Q: The target is a PqqD family protein from an Acidobacteriota bacterium.

Target sequence: MKRKRNFLAMTPLRARDWNVGEDGRVRVLVPRYGSHRFGRWLAARVDRGPIRVRLDQTGSLVWKACDGTRNVAQIAEQVAPDLQAGSDEIHDRMSTYFRELEVSRFIRWQ

Starting nanobody: QVQLVESGGGLVQAEGSLRLSCLVSGDHVVFFDTGWYRQAPGKQREFVARIDLFQDKTYADSVRGRFTISKDNSKKTLYLQMGSLQPEDTAVYYCRLDDEDSYWGQGTQVTVSS

Modelled complex:
């Protein structure tokens, strides 16, 4: 689309359940049979938990920051010390990451 | 079901180049750590290169400057561009996708003649 929305000014909010393992990395929990009540009921019946998508270390830090109170620019600044890259490169990587999160319906925009 | 299929191996003369590809199938695999390993005759499997979603790349010392790892999320394909190949690079090359479990491809043979 056009530059009507400034990506860096957009505020992401987590849209999936998640937990943190002993390695400090986030696992995003994705329903196997859909997130609807019937899907959750079916998953419990067949004794198969949700799909666990383990994020990398930086991805986990970004995910934790997606609490609806920070825009992308603020999140990028928060995680910048963990990246060995210039400012423009960090924003490109953030764009790629958030695109994947959005496609997977892991986040929504406020 | 996660599946990995390598291709692009073959016979090449020293100082030559090859590009390996690894097609990855499965749900949400773009978030997994991905990389290349290799195993030469009589040796243990060794690390070659790794790339994460934030495009941080790590290389073994023996290939740094000669090999380039990359990936294309839209095609779910991991690449290894190998340049300045030497006979010591002869090995079976495996792609790996790392999650709670490790997933390996079948491997592709690279043979570098002198």
């Amino acid at each position: 689309m056009k530059r009507k929305r400034n990506f860096l000014a957009m505020t992401p909010l987590r849209a999936r359940d998640w937990n943190v393992g002993e390695d400090g990395r986030v696992r995003v929990l994705v329903p196997r049979y859909g997130s609807h009540r019937f899907g959750r009921w079916l998953a419990a019946r067949v004794d198969r938990g949700p799909i666990r998508v383990r994020l990398d270390q930086t991805g986990s830090l970004v995910w934790k920051a997606c609490d609806g109170t920070r825009n992308v620019a603020q999140i990028a600044e928060q995680v910048a010390p963990d990246l060995q890259a210039g400012s423009d490169e960090i924003h490109d990587r953030m764009s790629t990451y958030f695109r994947e999160l959005e496609v997977s319906r892991f986040i929504r925009w406020q | 079901q996660v599946q990995l299929v390598e291709s692009g191996g073959g016979l090449v003369q020293a100082e030559g180049s090859l590009r390996l590809s690894c097609l990855v199938s499965g749900d949400h695999v773009v978030f997994f750590d991905t990389g290349w390993y290799r195993q030469a005759p009589g040796k243990q499997r060794e690390f070659v290169a790794r790339i994460d979603l934030f495009q941080d790349k790590t290389y073994a010392d023996s290939v740094r400057g000669r090999f380039t790892i990359s990936k294309d999320n839209s095609k779910k394909t991991l690449y290894l561009q190998m340049g300045s190949l030497q006979p010591e690079d002869t090995a079976v090359y495996y792609c790996r996708l790392d999650d709670e479990d490790s997933y390996w491809g079948q491997g592709t043979q690279v043979t570098v003649s002198s």

A: All structures and binding outcomes here are computed predictions, not laboratory measurements.

Q: With each chain numbered sequentially, the first candidate carries E100Q in the binder's CDR3. Is it a stronger binder than the starting design, or a weaker one?

A: A much weaker one, by prediction. Binder Glu100 forms a salt bridge with target Arg27, and glutamine keeps roughly its shape without the charge. Losing that attraction may matter in this design, but the candidate has no reliable pose from which to read new contacts. The starting design remains the current lead.

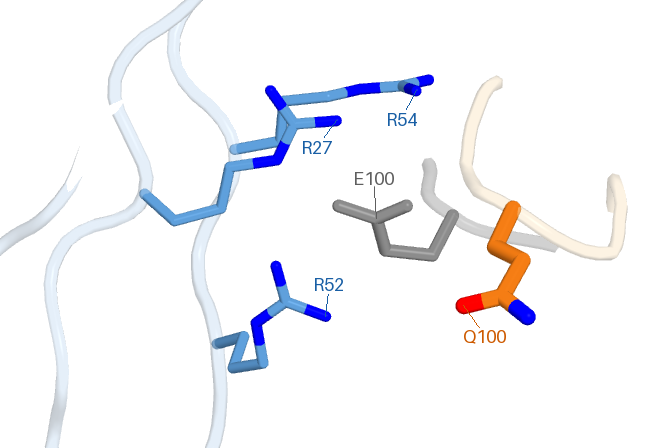
E100Q laid onto the earlier pose, with the old side chain gray, the new one orange, and target Arg27, Arg52 and Arg54 blue. These views use one predicted model apiece and draw its polar contacts as dashes; the description keeps to bonds found in a majority of the models.

Q: Should the combination of F54R, D56L and D98S be avoided?

A: Yes, predicted binding drops sharply. In CDR2, binder Phe54 occupies a largely hydrophobic pocket that includes target Val62, Leu83, Met94 and Tyr97, probably a poor home for arginine. Binder Asp56 and Asp98 also give up salt bridges to target Arg93 and Arg54, respectively. No dependable pose emerges, and no single mutation can be blamed.

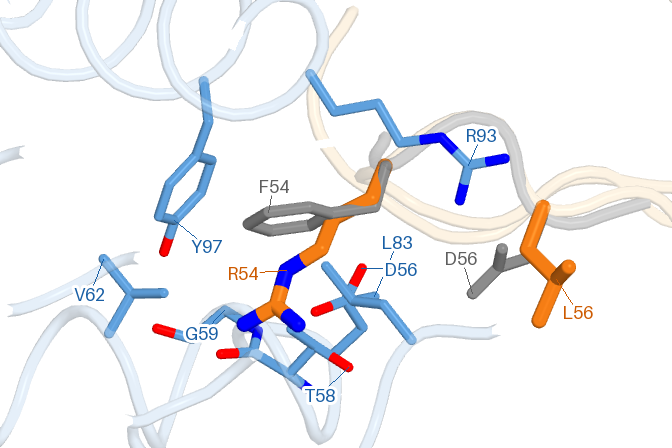
F54R and D56L laid onto the earlier pose, with target Val62, Leu83, Arg93 and Tyr97.

Q: What is the verdict on F54Y with D56N: a help, a hindrance, or neither?

A: A large predicted hindrance. Tyrosine adds a hydroxyl that may be costly to bury in that pocket, while asparagine removes the charge that pairs binder Asp56 with target Arg93. Both explanations are inferences, since the candidate's placement is uncertain.

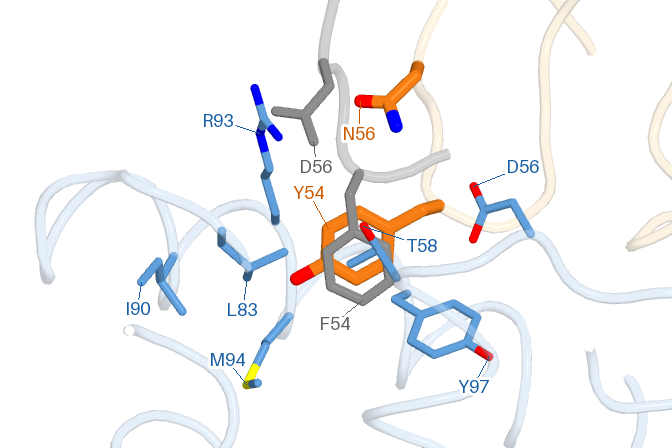
F54Y and D56N, with target Leu83, Arg93, Met94 and Tyr97.

Q: Do F54L, D56T and E100T together make a stronger binder or a weaker one?

A: A much stronger one in the prediction, and it becomes the current lead. Binder Leu54 keeps the packing against target Thr58, Leu83, Arg93, Met94 and Tyr97, along with the backbone hydrogen bond to Arg93. Binder Thr56 hydrogen bonds to that arginine in place of the salt bridge, and binder Thr100 has no consistent partner. Nearby, binder Leu53 gains contact with target Leu55, and binder Gln55 with target Arg93.

The smaller leucine may let CDR2 settle more closely, though its effect isn't isolated. The salt bridge to target Arg27 is evidently dispensable in this combination.

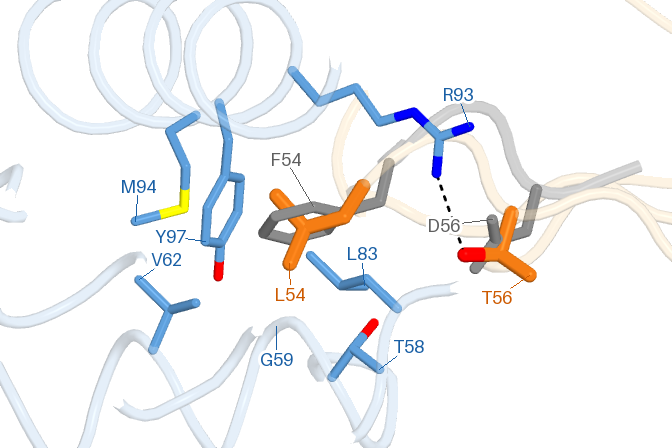
F54L and D56T, with target Thr58, Leu83, Arg93, Met94 and Tyr97.

Q: Should L53G be avoided?

A: Not necessarily; it's predicted to be about neutral. Binder Leu53 rests against target Leu55, Asp56 and Tyr97. Glycine loses that packing but keeps the backbone hydrogen bond to target Asp56, and binder Phe32 picks up target Val53, which may compensate. The current lead keeps Leu53.

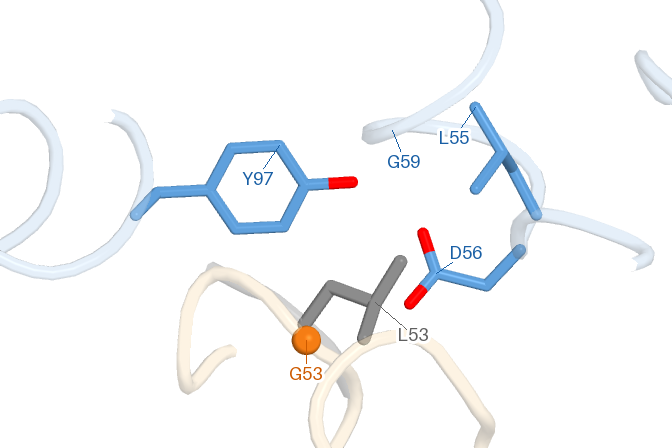
L53G, with target Leu55, Asp56, Gly59 and Tyr97.

Q: Is D98Q in CDR3 a help, a hindrance, or neither?

A: A help to predicted binding, and it joins the current lead. Binder Asp98 has a salt bridge with target Arg54, which Gln98 only grazes. Elsewhere, binder Leu54 now reaches target Val62. Better seating in the pocket might outweigh the lost charge pair, but the local contacts don't explain the gain.

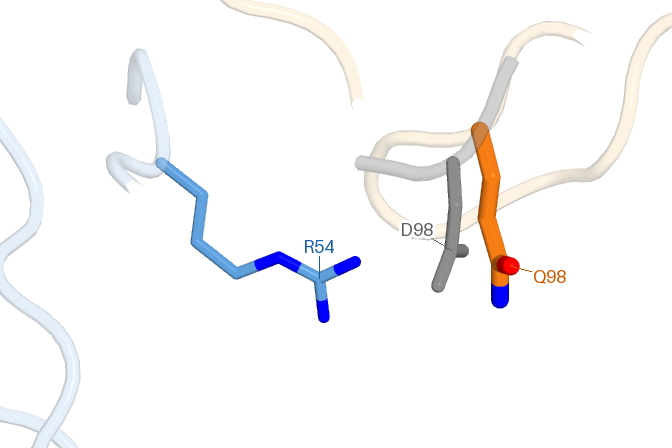
D98Q, with target Arg54.

Q: Is a candidate with F31L, L53A and L54F stronger or weaker than the current lead?

A: Far weaker, as modelled. In CDR1, binder Phe31 spans target Val53, Leu55, Glu100, Leu101, Ser104 and Phe106; leucine retains only Glu100, Leu101 and Phe106. Binder Ala53 holds only target Tyr97, and the restored binder Phe54 misses target Val62 and Leu83. Packing thins at all three sites, so the loss may be shared.

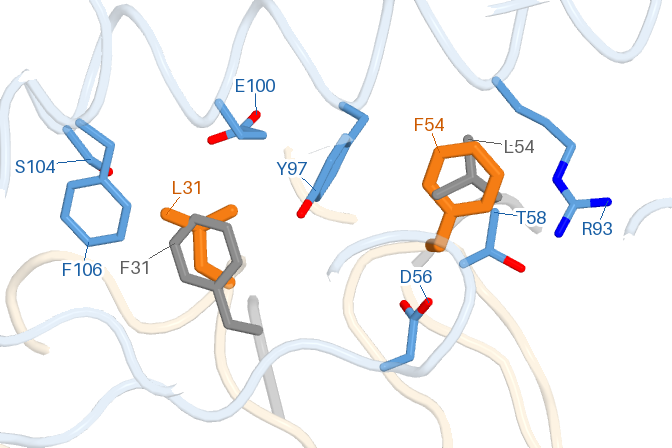
L54F and F31L, with target Thr58, Arg93, Tyr97, Glu100 and Phe106.

Q: Should F31S with L53M be avoided?

A: Yes, computed binding falls steeply. Serine is too small and polar to replace the ring of binder Phe31, and it merely brushes target Glu100. Binder Met53 keeps most of leucine's partners. The pose shifts, bringing binder Phe32 onto part of the vacated patch, while binder Asp33 loses its salt bridge to target Arg25. The missing ring is a plausible cause, though it isn't tested alone.

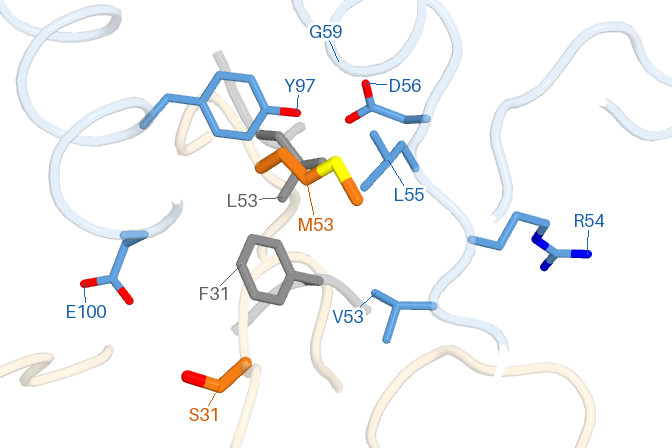
L53M and F31S, with target Val53, Leu55, Asp56, Tyr97 and Glu100.

Q: Does D99Y help, hinder, or do neither?

A: It greatly hinders predicted binding. Binder Asp99 ties CDR3 to target Arg54 through a backbone hydrogen bond. Tyrosine instead lies against target Ile51 and Val53, and in CDR2, binder Asp52 loses its hydrogen bond to target Thr58. The new hydrophobic contact apparently cannot repay those losses.

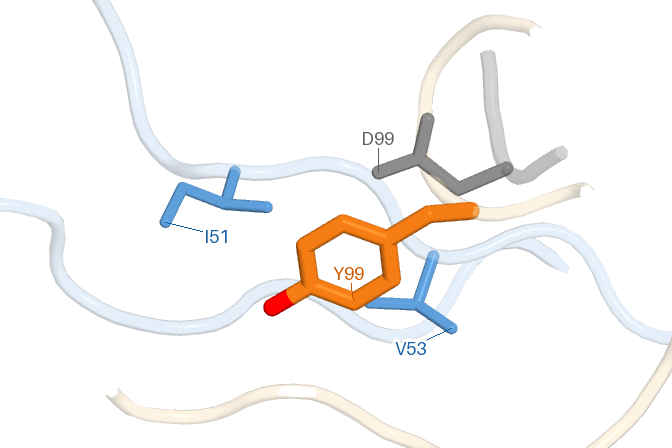
D99Y with the old binder laid onto the new pose, beside target Ile51 and Val53.

Q: Which better describes the candidate with V30I, F31Y and D99R: stronger or weaker?

A: Much weaker, the prediction says. Binder Val30, which touches target Glu100, gains bulk, and binder Phe31 gains a hydroxyl in a mostly nonpolar patch. Arginine at binder position 99 could also repel target Arg54. Without a trustworthy pose, these remain possibilities.

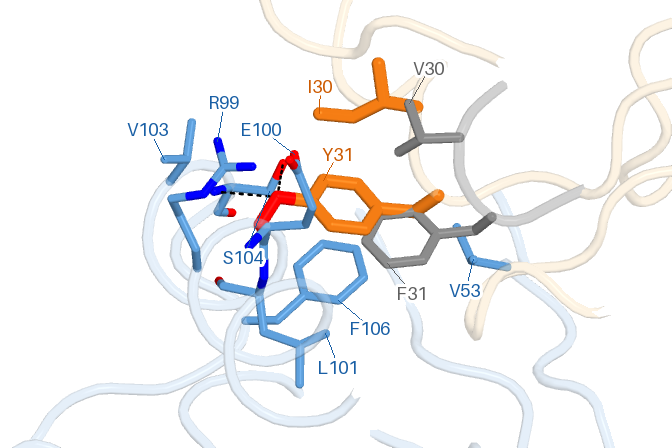
F31Y and V30I, with target Val53, Glu100, Leu101, Ser104 and Phe106.

Q: Is L54K one to avoid?

A: Yes, expected binding drops heavily. Binder Leu54 sits among target Val62, Leu83, Met94 and Tyr97, with Arg93 alongside. Lysine would have to bury a positive charge near another one, which probably explains why no convincing complex is predicted.

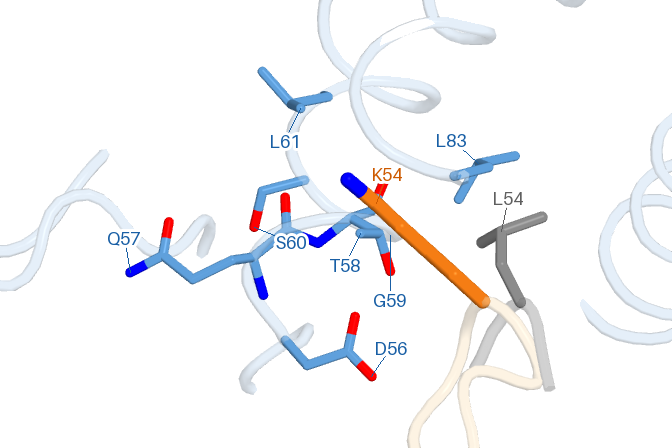
L54K laid onto the earlier pose, with target Thr58, Gly59 and Leu83.

Q: What is the verdict on L53F?

A: A major hindrance, as computed. Binder Leu53 fits against target Leu55, Asp56, Gly59 and Tyr97. With phenylalanine, the pose shifts and the backbone hydrogen bond to target Asp56 disappears. The ring lands on target Val53, Leu55, Glu100, Ser104 and Phe106, where binder Phe31 normally sits, suggesting that it is too bulky for its original site.

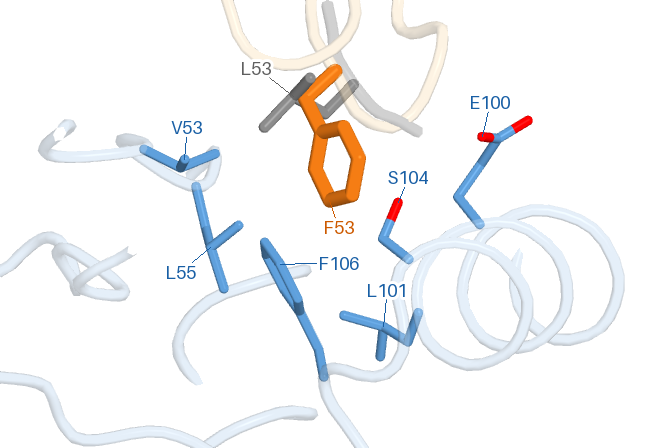
L53F with the old binder laid onto the new pose, beside target Val53, Leu55, Glu100 and Phe106.

Q: Do T56V and T100Y give a stronger binder or a weaker one?

A: A stronger one by prediction, and both enter the current lead. Binder Thr56 by now only skims target Leu83 and Arg93. Valine swaps its hydroxyl for a methyl and packs against that leucine. Where binder Thr100 has no steady partner, Tyr100 lies against target Arg52 and Arg54 and hydrogen bonds to the Arg52 backbone. Aromatic rings generally pair well with arginine, but either mutation could supply the gain.

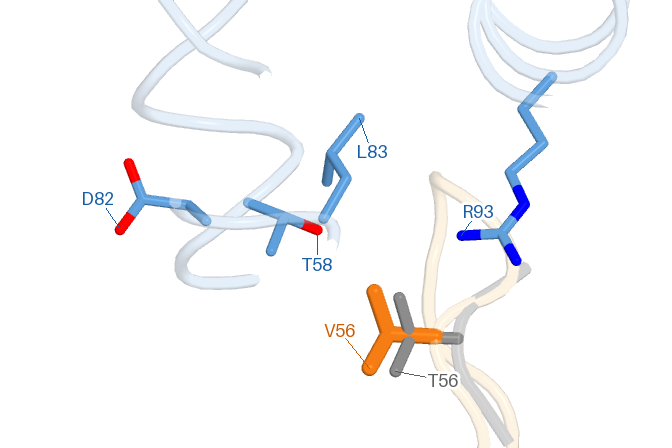
T56V, with target Thr58, Asp82, Leu83 and Arg93.

Q: Should L54N, Q55T and D99E together be avoided?

A: Yes, modelled binding is far poorer. Asparagine puts a polar amide where binder Leu54 fills the hydrophobic pocket. The other mutations alter binder Gln55, which leans on target Arg93, and lengthen binder Asp99 beside target Arg54. The pocket is a reasonable suspect, but the pose is too uncertain to say more.

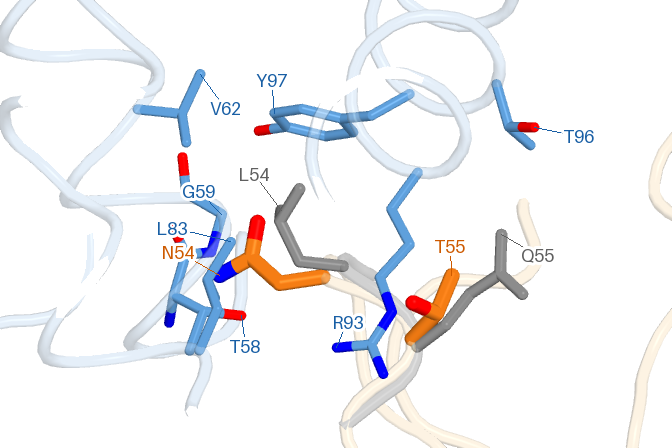
L54N and Q55T laid onto the earlier pose, with target Val62, Leu83, Arg93 and Tyr97.

Q: Is L54R on its own a help, a hindrance, or neither?

A: A severe predicted hindrance. The binder adopts a different pose, with its Arg54 touching target Val103 and none of leucine's pocket partners. Together with the lysine result, this suggests that the pocket rejects a long, positively charged side chain.

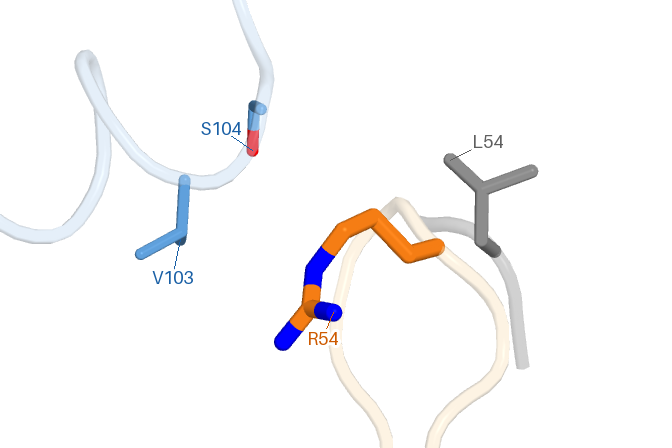
L54R with the old binder laid onto the new pose, beside target Val103 and Ser104.

Q: Is the L53I candidate stronger or weaker than the current lead?

A: Much weaker in the prediction. Binder Ile53 keeps the backbone hydrogen bond to target Asp56 and the contact with Tyr97, but loses target Leu55 and Gly59. The binder's framework Asn73 also loses its hydrogen bond to target Glu100. Since glycine is tolerated here, lost packing alone is an unlikely explanation; branching next to the backbone may fit poorly.

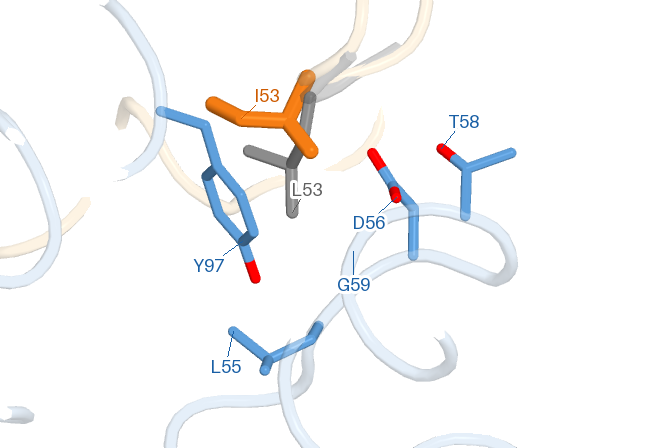
L53I, with target Leu55, Asp56, Gly59 and Tyr97.

Q: Should a design avoid combining D33E, V56A and Y100N?

A: Yes, predicted binding falls a long way. Binder Glu33 preserves the salt bridge to target Arg25, but binder Ala56 no longer reaches target Leu83. Binder Asn100 trades tyrosine's packing and hydrogen bond for glancing contact with target Arg27, Arg52 and Arg54. The smaller side chains plausibly cost something, though D33E may contribute too.

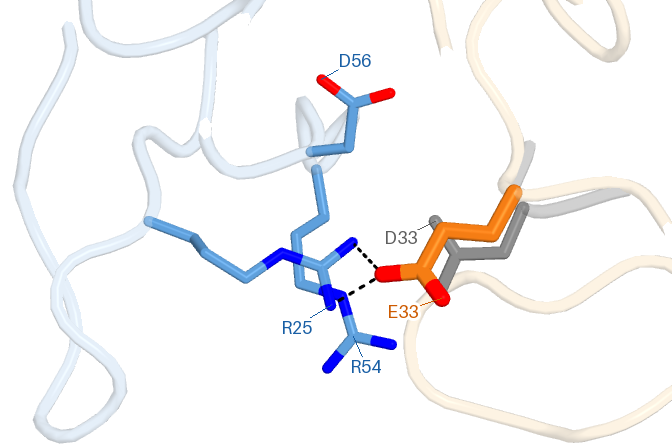
D33E, with target Arg25, Arg54 and Asp56.

Q: And F31L with D33E: help, hindrance, or neither?

A: A large hindrance to computed binding. Binder Leu31 gains target Tyr97 but loses Val53, Leu55 and Ser104. Binder Glu33 still pairs with target Arg25, yet now presses against the like-charged target Asp56. Binder Tyr100 also loses its hydrogen bond to target Arg52. Either mutation could be responsible.

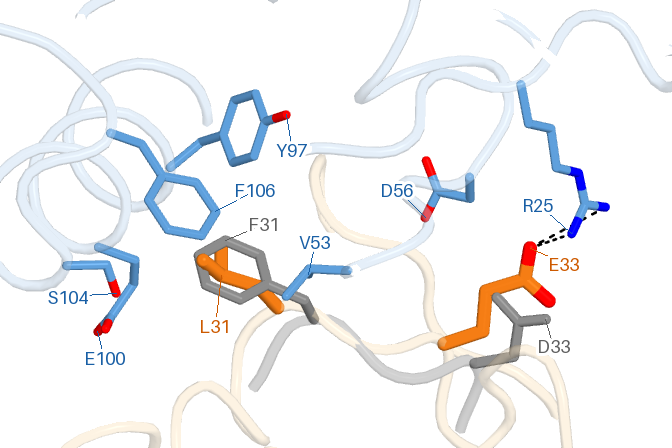
F31L and D33E, with target Arg25, Val53, Asp56, Tyr97 and Phe106.

Q: Which design comes out best overall?

A: The one carrying F54L, D56V, D98Q and E100Y, which is predicted to bind far better than the start and has a confidently modelled interface.

Its sequence: QVQLVESGGGLVQAEGSLRLSCLVSGDHVVFFDTGWYRQAPGKQREFVARIDLLQVKTYADSVRGRFTISKDNSKKTLYLQMGSLQPEDTAVYYCRLQDYDSYWGQGTQVTVSS

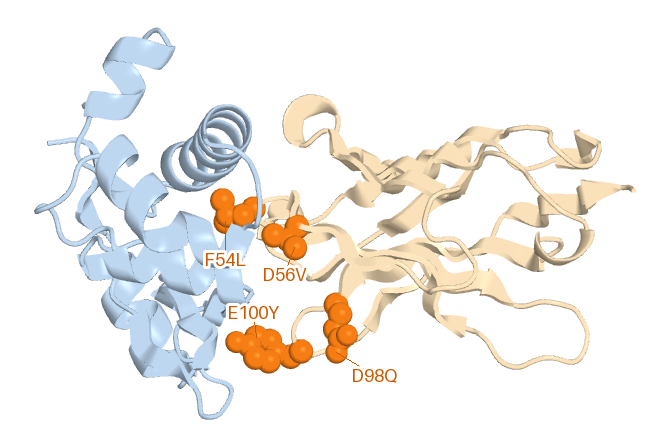
The whole final complex, with the target pale blue, the binder pale orange and the side chains that differ from the start as orange spheres.

Q: What does this target want from a binder?

A: The predictions favor two hydrophobic anchors. Binder Leu54 fills the pocket lined by target Val62, Leu83, Met94 and Tyr97, and binder Phe31 covers target Val53, Leu55, Leu101 and Phe106. Between them, binder position 53 takes leucine or glycine, with a backbone hydrogen bond to target Asp56.

Around that core, they favor valine at binder position 56 against target Leu83, together with tyrosine at 100 against target Arg52 and Arg54, and neutral glutamine at binder position 98. All three replace acidic residues, so the target's arginines don't each need a salt bridge. The best design does retain binder Asp33 opposite target Arg25, and binder Asp99 with its backbone bond to target Arg54.

On the binder, the predictions argue against positive charge at 54, phenylalanine or isoleucine at 53, and tyrosine at 99. Other polar residues at 54 and replacements for Phe31 also look unfavorable, although that evidence comes only from combined mutations.